User: What chemical problem does this site pose? The target is a TOBE domain-containing protein from Lactobacillales, and the binder is a 94-residue helical minibinder.

Expert: It is a mixed surface. Greasy and aromatic side chains sit beside acidic ones, and strands and loops expose backbone groups that can hydrogen-bond. A binder has to bury the greasy parts without stranding charge or polar groups. Nobody has measured binding here: the structures and the effects of every change alike come from a structure prediction model.

User: These are the sequences I'm starting from.
Target: MILAICHFFTVQLVDNHINEQNGHFSLEVPDGCLKVLKAKGYSGKKLIFGIRPEDIHRDNAFLKVFPQATMKTTINVSELLGAESQLYCKIGAEEFIAKVNSRDHIAPGEVVTVGMDINKGHFFDPETETTVY
Starting binder: VKLSKKERKEIREIRRNARKFRKKLEKREKRLERELRRAKRKGDKRKARVLKYRLKFLRKDIRDARKLEKMKSKNKVAGLVIFFYDIYLFYKNQ

Structure prediction before any mutation:
Amino acid sequence: MILAICHFFTVQLVDNHINEQNGHFSLEVPDGCLKVLKAKGYSGKKLIFGIRPEDIHRDNAFLKVFPQATMKTTINVSELLGAESQLYCKIGAEEFIAKVNSRDHIAPGEVVTVGMDINKGHFFDPETETTVY
Amino acid sequence: VKLSKKERKEIREIRRNARKFRKKLEKREKRLERELRRAKRKGDKRKARVLKYRLKFLRKDIRDARKLEKMKSKNKVAGLVIFFYDIYLFYKNQ
């Protein structure tokens, strides 16, 4: 059971993308979420993007349908937990967990592609720590 | 400005649940620390590496739960409330 429910990234909203503060990823924001963020005045602004381990995907179905929501990450270690794998991921200095339905063995240090289901993500104001979306 | 009676009740309930959850996490932390010591004694490097990462994220969750236990206003910790509300729902629906 994973106890780290959300992983947080500092991002900037530029047009229809959230860009991670150190340049490690750029993800397209779905239209529904984008309209809300823009209506609340966050165009060009920093946001905290939160996503749960189970909303990070490795399966080809997700990656092929949403290629603009994918990113490369380095696997520090992987752990098989029945039908799922728990991936301990690194991107720059940031570490996060992805809980994927793949049972593939992934060697430590291997770079893989994961997809983030931004429709299930959360956005917070970095100064007030209040929910934006 | 003083919180309403309803708002104070909601905050007390959130803090109570965060305290219960933190204590559960601390018991798990002690268990994982014992497992890590055992894995190191056995020379099981892969298991020790997994347990080190598990503890790292678990300790972050413990710190976040403590922040929520000290909550005075829903607005300042709304993101953490959503974060721990998801955890609460997960455990309640098991």
The starting binder is the first running best. Take K60I, on helix 2. True or false: it is predicted to boost the binder's affinity for the target.

Expert: False; predicted affinity stays about level, so K60 stays. In the running best, K60 only grazes target C6, and I60 makes no steady contact. Binder D61 also loses its packing on target L3, though it keeps its hydrogen bond to the backbone of A4. Probably position 60 is too peripheral for the swap of charge for grease to matter.

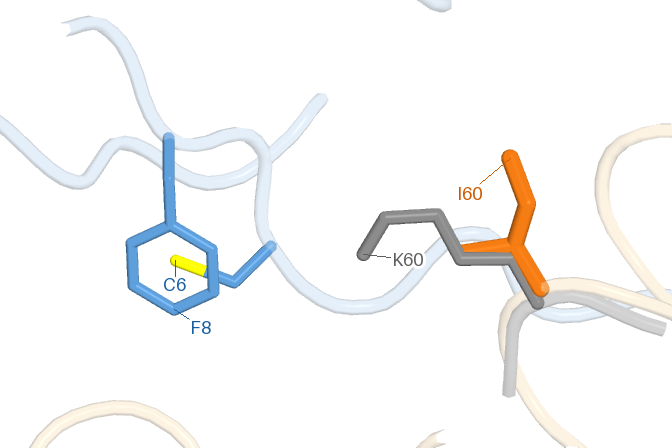
K60I, with the old side chain in gray, the new one in orange and target residues C6 and F8 in blue. These views use one predicted model apiece and draw its polar contacts as dashes; the text counts only contacts that most of the models share.

User: Next, a double mutant: R28K on helix 1 and R54L on helix 2. We are deciding which designs to keep, so should it bind the target worse than the running best?

Expert: Yes, it is predicted to bind worse, and neither change is kept. In the running best, R28 hydrogen-bonds to the backbone of target M1, and R54 forms a salt bridge with target E79. The mutant's pose is too uncertain to read new contacts from. Leucine carries no charge to pair with E79, which may contribute, but the two changes can't be separated.

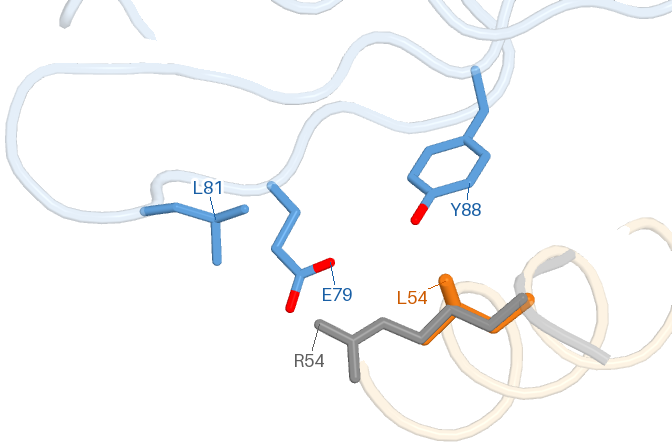
R54L, beside target residues E79, L81 and Y88.

User: Does R49L, in the middle of helix 2, turn this into a better or a worse binder?

Expert: A better one, by prediction, so L49 joins the running best. R49 hydrogen-bonds to the backbone of target N76 and packs on target V77. L49 gives up the hydrogen bond and keeps the packing. D61's packing on target L3 goes too. The likely reason is that an uncharged, greasy side chain suits V77 better than an arginine that must shed water to sit there.

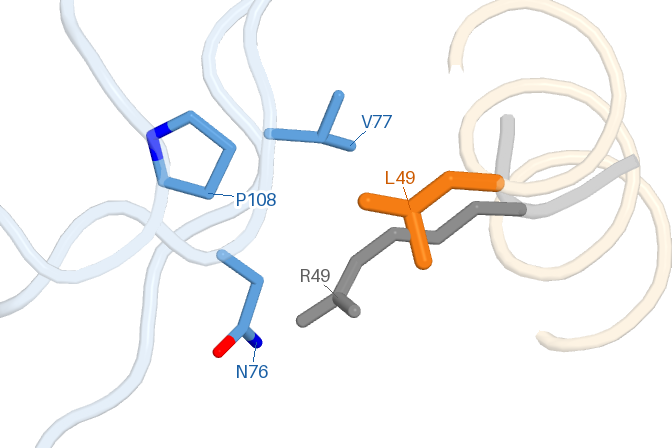
R49L, beside target residues N76, V77 and P108.

User: Would R54N plus K76R, the latter in the loop before helix 3, leave the binder binding any differently from the running best?

Expert: Yes, more weakly, according to the model, so R54 and K76 stay. N54 loses the salt bridge with target E79. In exchange it hydrogen-bonds to target E79 and Y88 and packs on L3. R76, like K76, only brushes the target, around E129. So the mutant gains contacts yet ranks lower. One plausible reading is that neutral asparagine doesn't replace arginine's charge beside E79, though the changes were made together.

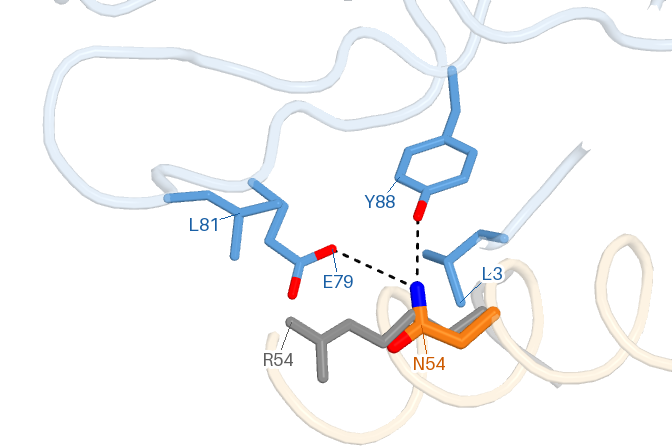
R54N, beside target residues L3, E79, L81 and Y88.

User: Is predicted binding diminished in the V77A mutant? I mean the binder's own V77, in the same loop.

Expert: No, it is undiminished: the mutant ranks about level, and V77 stays. Valine and alanine both make only glancing contact with target E129. With so little buried there, trimming the side chain probably costs little.

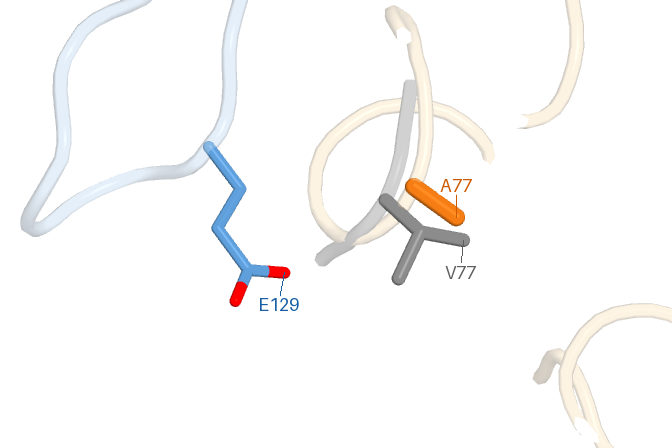
V77A on the binder, beside target residue E129.

User: True or false: R28W together with G79W, at the start of helix 3, is predicted to raise affinity.

Expert: False; predicted affinity stays about the same, and neither tryptophan is kept. R28 packs on target M1, and W28 packs on M1 and L3. G79 pairs with target E129 through a backbone-to-backbone hydrogen bond; W79 packs on F8, F124 and E129 instead. The extra aromatic surface may be offset by the lost backbone pairing, but the contacts alone don't settle it.

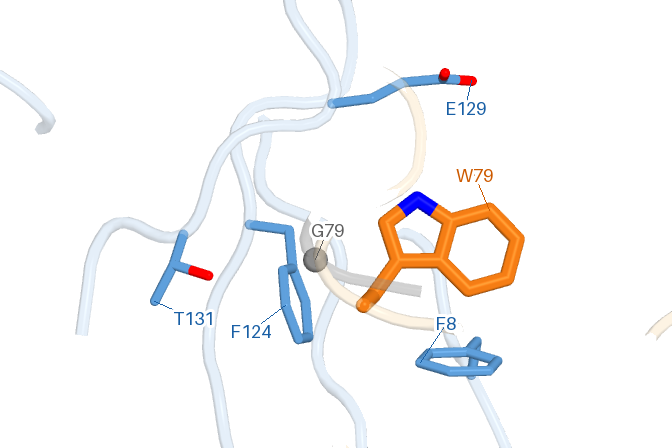
G79W, beside target residues F8, F124, E129 and T131.

User: Should V50A, on helix 2, bind worse than the running best?

Expert: Yes, worse, by prediction, so V50 stays. V50 packs on target V77 and E79, while A50 reaches only E79. Binder R46 also loses its hydrogen bond to the backbone of target S78. This is a single change, so the drop belongs to it: alanine is probably too small to fill the space against V77.

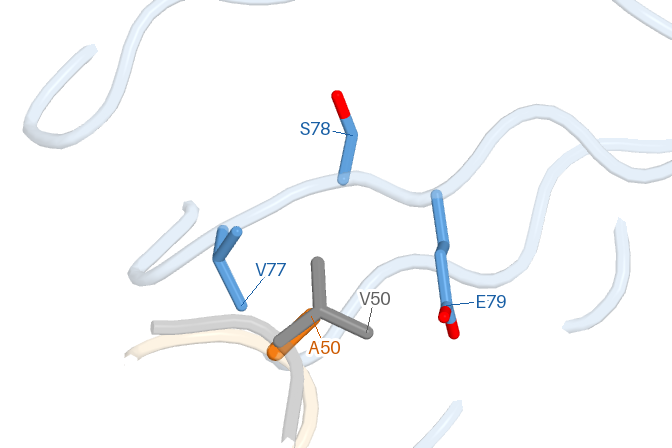
V50A, beside target residues V77, S78 and E79.

User: Now a triple mutant: R28K, F57I on helix 2 and D86G on helix 3. Better or worse binder?

Expert: A far worse one, the model predicts, and all three changes are dropped. In the running best, F57 packs on target H7, Y88, E95, F96 and I97, R28 packs on M1, and D86 merely grazes R52. The mutant has no reliable pose, so its contacts can't be compared. F57 has the most to lose, but this trial can't assign the blame.

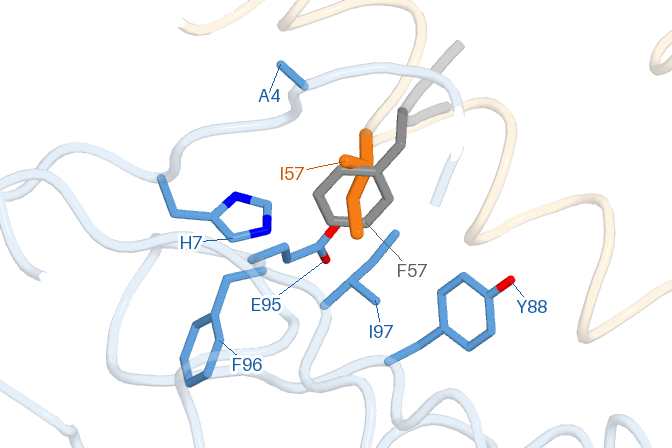
F57I, beside target residues A4, H7, Y88, E95, F96 and I97.

User: Then take that position alone. Would F57L leave the binder binding any differently?

Expert: Yes, far more weakly, by prediction, so F57 stays. Again the model finds no pose it trusts. Here the loss does belong to position 57. Leucine is greasy too, so greasiness alone seems not to be enough; the flat aromatic ring probably matters in a pocket lined by Y88 and F96.

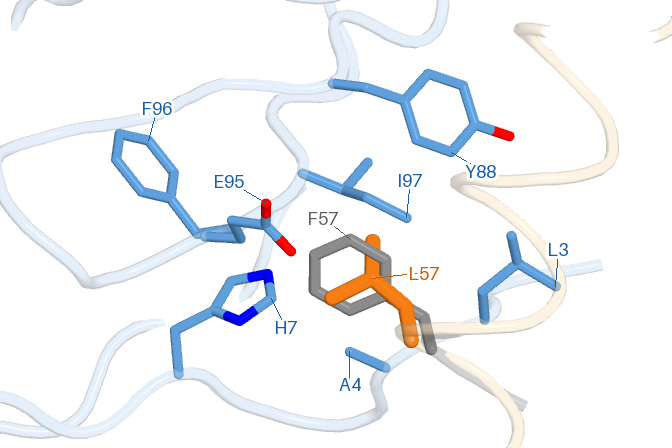
F57L, beside target residues L3, A4, H7, Y88, E95, F96 and I97.

User: Is predicted binding diminished by L80I and Y91Q, both on helix 3?

Expert: No, it is undiminished, about level with the running best, which stands. Neither position makes steady target contact before or after. Elsewhere, binder L58 gains packing on target L3, and D61 regains its hydrogen bond to the backbone of A4. Those gains don't lift the ranking, and the contacts don't say why.

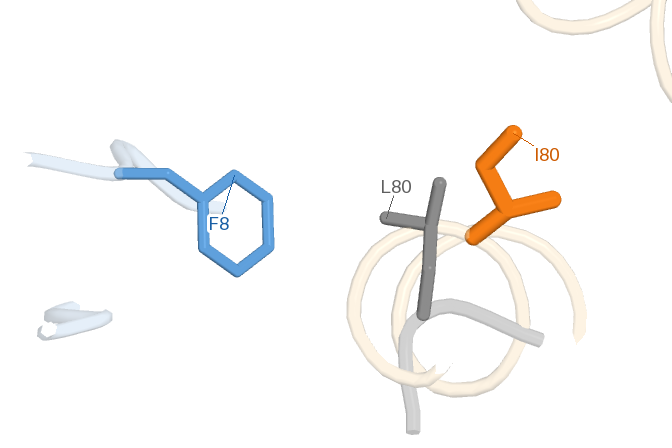
L80I, beside target residue F8.

User: True or false: E26Q on helix 1, A78S in the loop and G79D beside it are together predicted to boost affinity.

Expert: True, predicted affinity goes up, and all three changes carry forward. Q26, like E26, makes no steady contact. S78 hydrogen-bonds to target E129 and packs on it, where A78 only grazed it. D79 keeps the backbone pairing with E129, hydrogen-bonds to T131's side chain and backbone, and packs on F124 and T130. Binder L80 now packs on I48, F124 and E129. Small polar side chains probably suit this polar strip, though the trio's credit is shared.

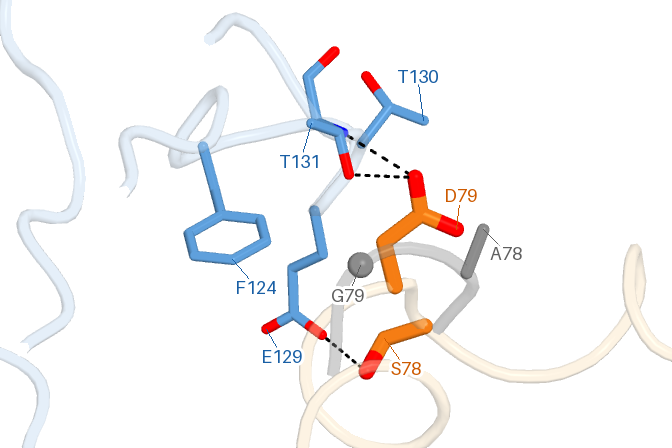
G79D and A78S, beside target residues F124, E129, T130 and T131.

User: Should R46H on helix 2 plus Y88M on helix 3 bind worse than this new running best?

Expert: No, it should bind better, by prediction, and both changes are kept. H46 still hydrogen-bonds to the backbone of target S78, as R46 did. The binder's Y88 had no steady contact, whereas M88 packs on target I5. L49 also gains packing on P108, while Y53 loses its hydrogen bond to N76. Greasy methionine meeting isoleucine is a likely contributor, but the pair isn't separated.

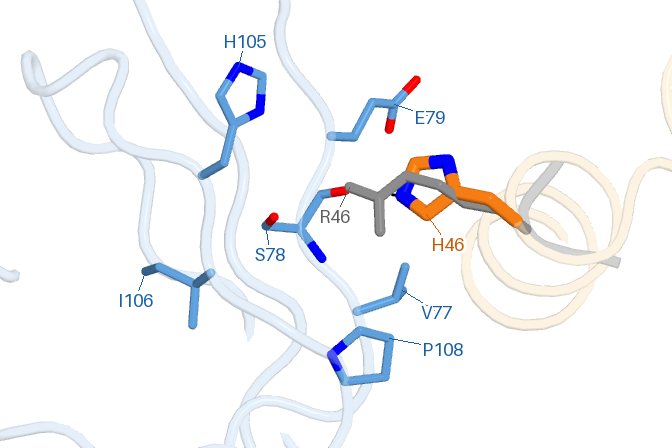
R46H, beside target residues V77, S78, E79, H105, I106 and P108.

User: Better or worse: Y53H and K60Y on helix 2, with F90E on helix 3?

Expert: Worse, by prediction, so none is kept. H53 packs on target N76, V77 and Y88, just as Y53 does. Y60 makes no steady contact, and E90 gains a salt bridge with R52. Meanwhile R28 loses its packing on M1, and R54 its packing on L3. The new salt bridge evidently doesn't pay for the whole set, and the contacts don't show which change costs most.

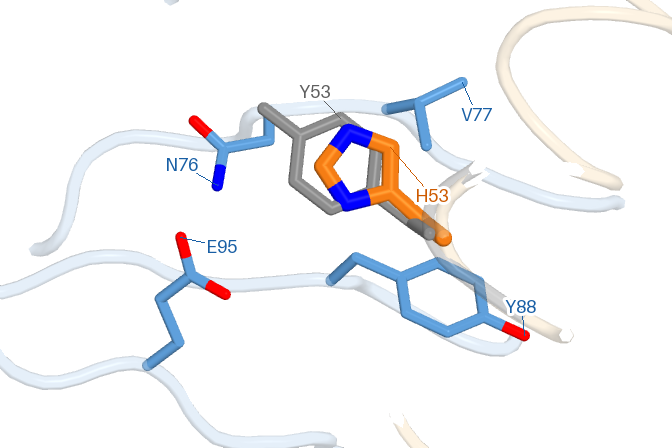
Y53H, beside target residues N76, V77, Y88 and E95.

User: Would V50P with F57V, both on helix 2, bind any differently?

Expert: Yes, more weakly, the model predicts, so V50 and F57 stay. P50 keeps V77 but loses E79. V57 touches A4, Y88 and I97 but no longer E95 or F96. H46 also loses its hydrogen bond to S78's backbone. Proline disfavors helices and valine is smaller than phenylalanine, so either change could contribute.

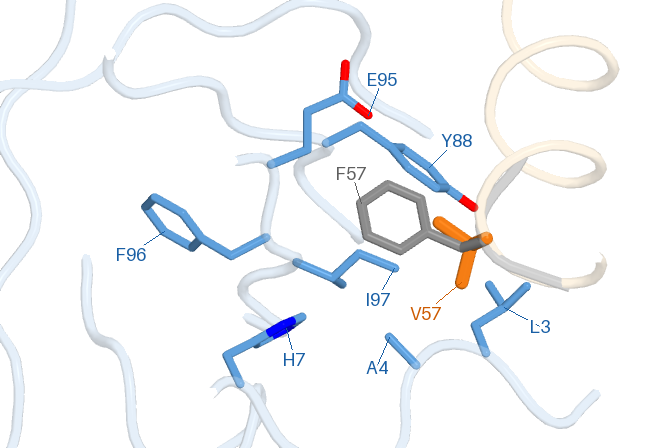
F57V, beside target residues L3, A4, H7, Y88, E95, F96 and I97.

User: Is predicted binding diminished by F57A, D79Y and F83I, the last two on helix 3?

Expert: Yes, greatly diminished, and all three are rejected. The whole pose shifts. A57 barely reaches Y88 and I97. Y79 packs on F8, F124 and E129 but loses D79's hydrogen bonds to E129 and T131. F83 packs on C6, F8, H122 and F124; I83 keeps only F8 and adds I5. Losing two aromatic rings probably hurts, but the shares can't be divided.

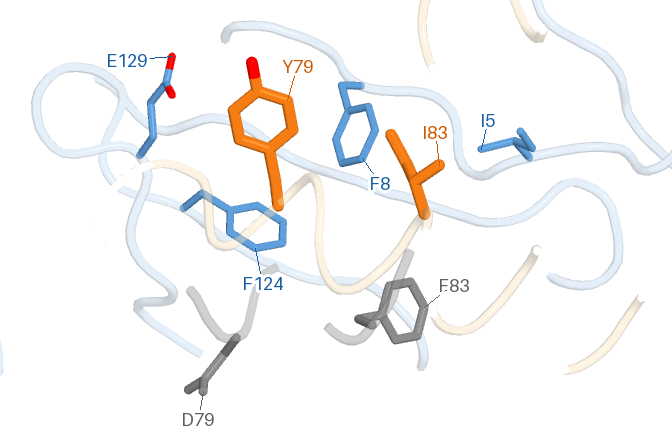
D79Y and F83I, with the old binder laid onto the new pose, beside target residues I5, F8, F124 and E129.

User: True or false: D44E, in the loop before helix 2, plus K60Y is predicted to raise affinity.

Expert: False; predicted affinity stays about level, and neither is kept. Position 44 makes no steady contact either way, and Y60 only skims target E95. Both sites are probably too peripheral to matter much.

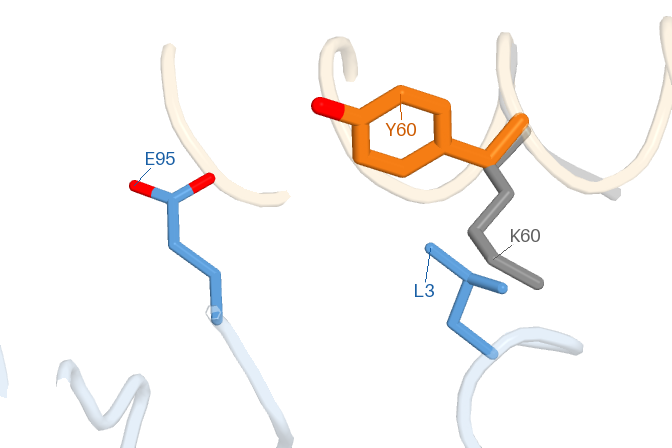
K60Y, beside target residues L3 and E95.

User: So which design is the overall best?

Expert: The running best from the R46H and Y88M mutant, which also carries R49L, E26Q, A78S and G79D. It is predicted to bind far better than the starting binder.
Final binder: VKLSKKERKEIREIRRNARKFRKKLQKREKRLERELRRAKRKGDKHKALVLKYRLKFLRKDIRDARKLEKMKSKNKVSDLVIFFYDIMLFYKNQ

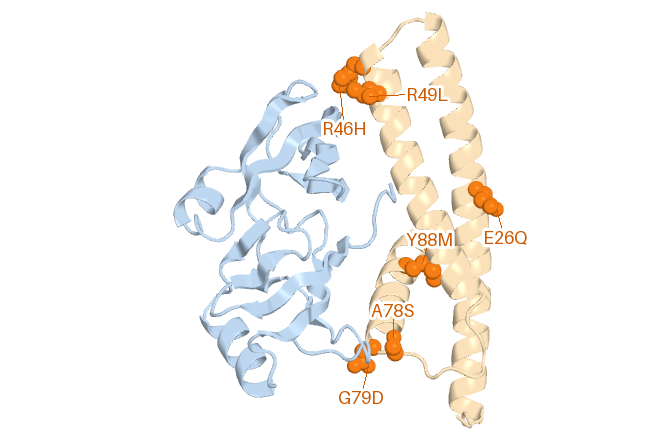
The whole final complex, with the target in pale blue, the binder in pale orange and the side chains that differ from the start as orange spheres.

User: What, then, does this target want from a binder?

Expert: The predictions favor an aromatic anchor at F57 above all. Leucine alone is predicted to be ruinous there, and isoleucine, valine and alanine appear only in losing sets. Beside it, V50 should keep its bulk, and position 49 favors greasy leucine against V77 and P108.

At position 54, keep arginine's positive charge near E79; leucine and asparagine both sit in losing pairs, so that advice is less certain. Position 46 needs a side chain that can hydrogen-bond to S78's backbone, which arginine and histidine both do.

On helix 3, F83 fills a greasy patch around F8 and F124, and M88 meets I5. Where the binder meets E129 to T131, small polar S78 and D79 look favorable, though they arrived together with E26Q. Tryptophan at 79 brought no gain, at least alongside R28W.

Avoid shrinking the central greasy side chains or putting proline into helix 2. Expect little from positions 60 and 77, and don't judge a mutant by its contact gains alone: some with new contacts are still predicted to bind worse.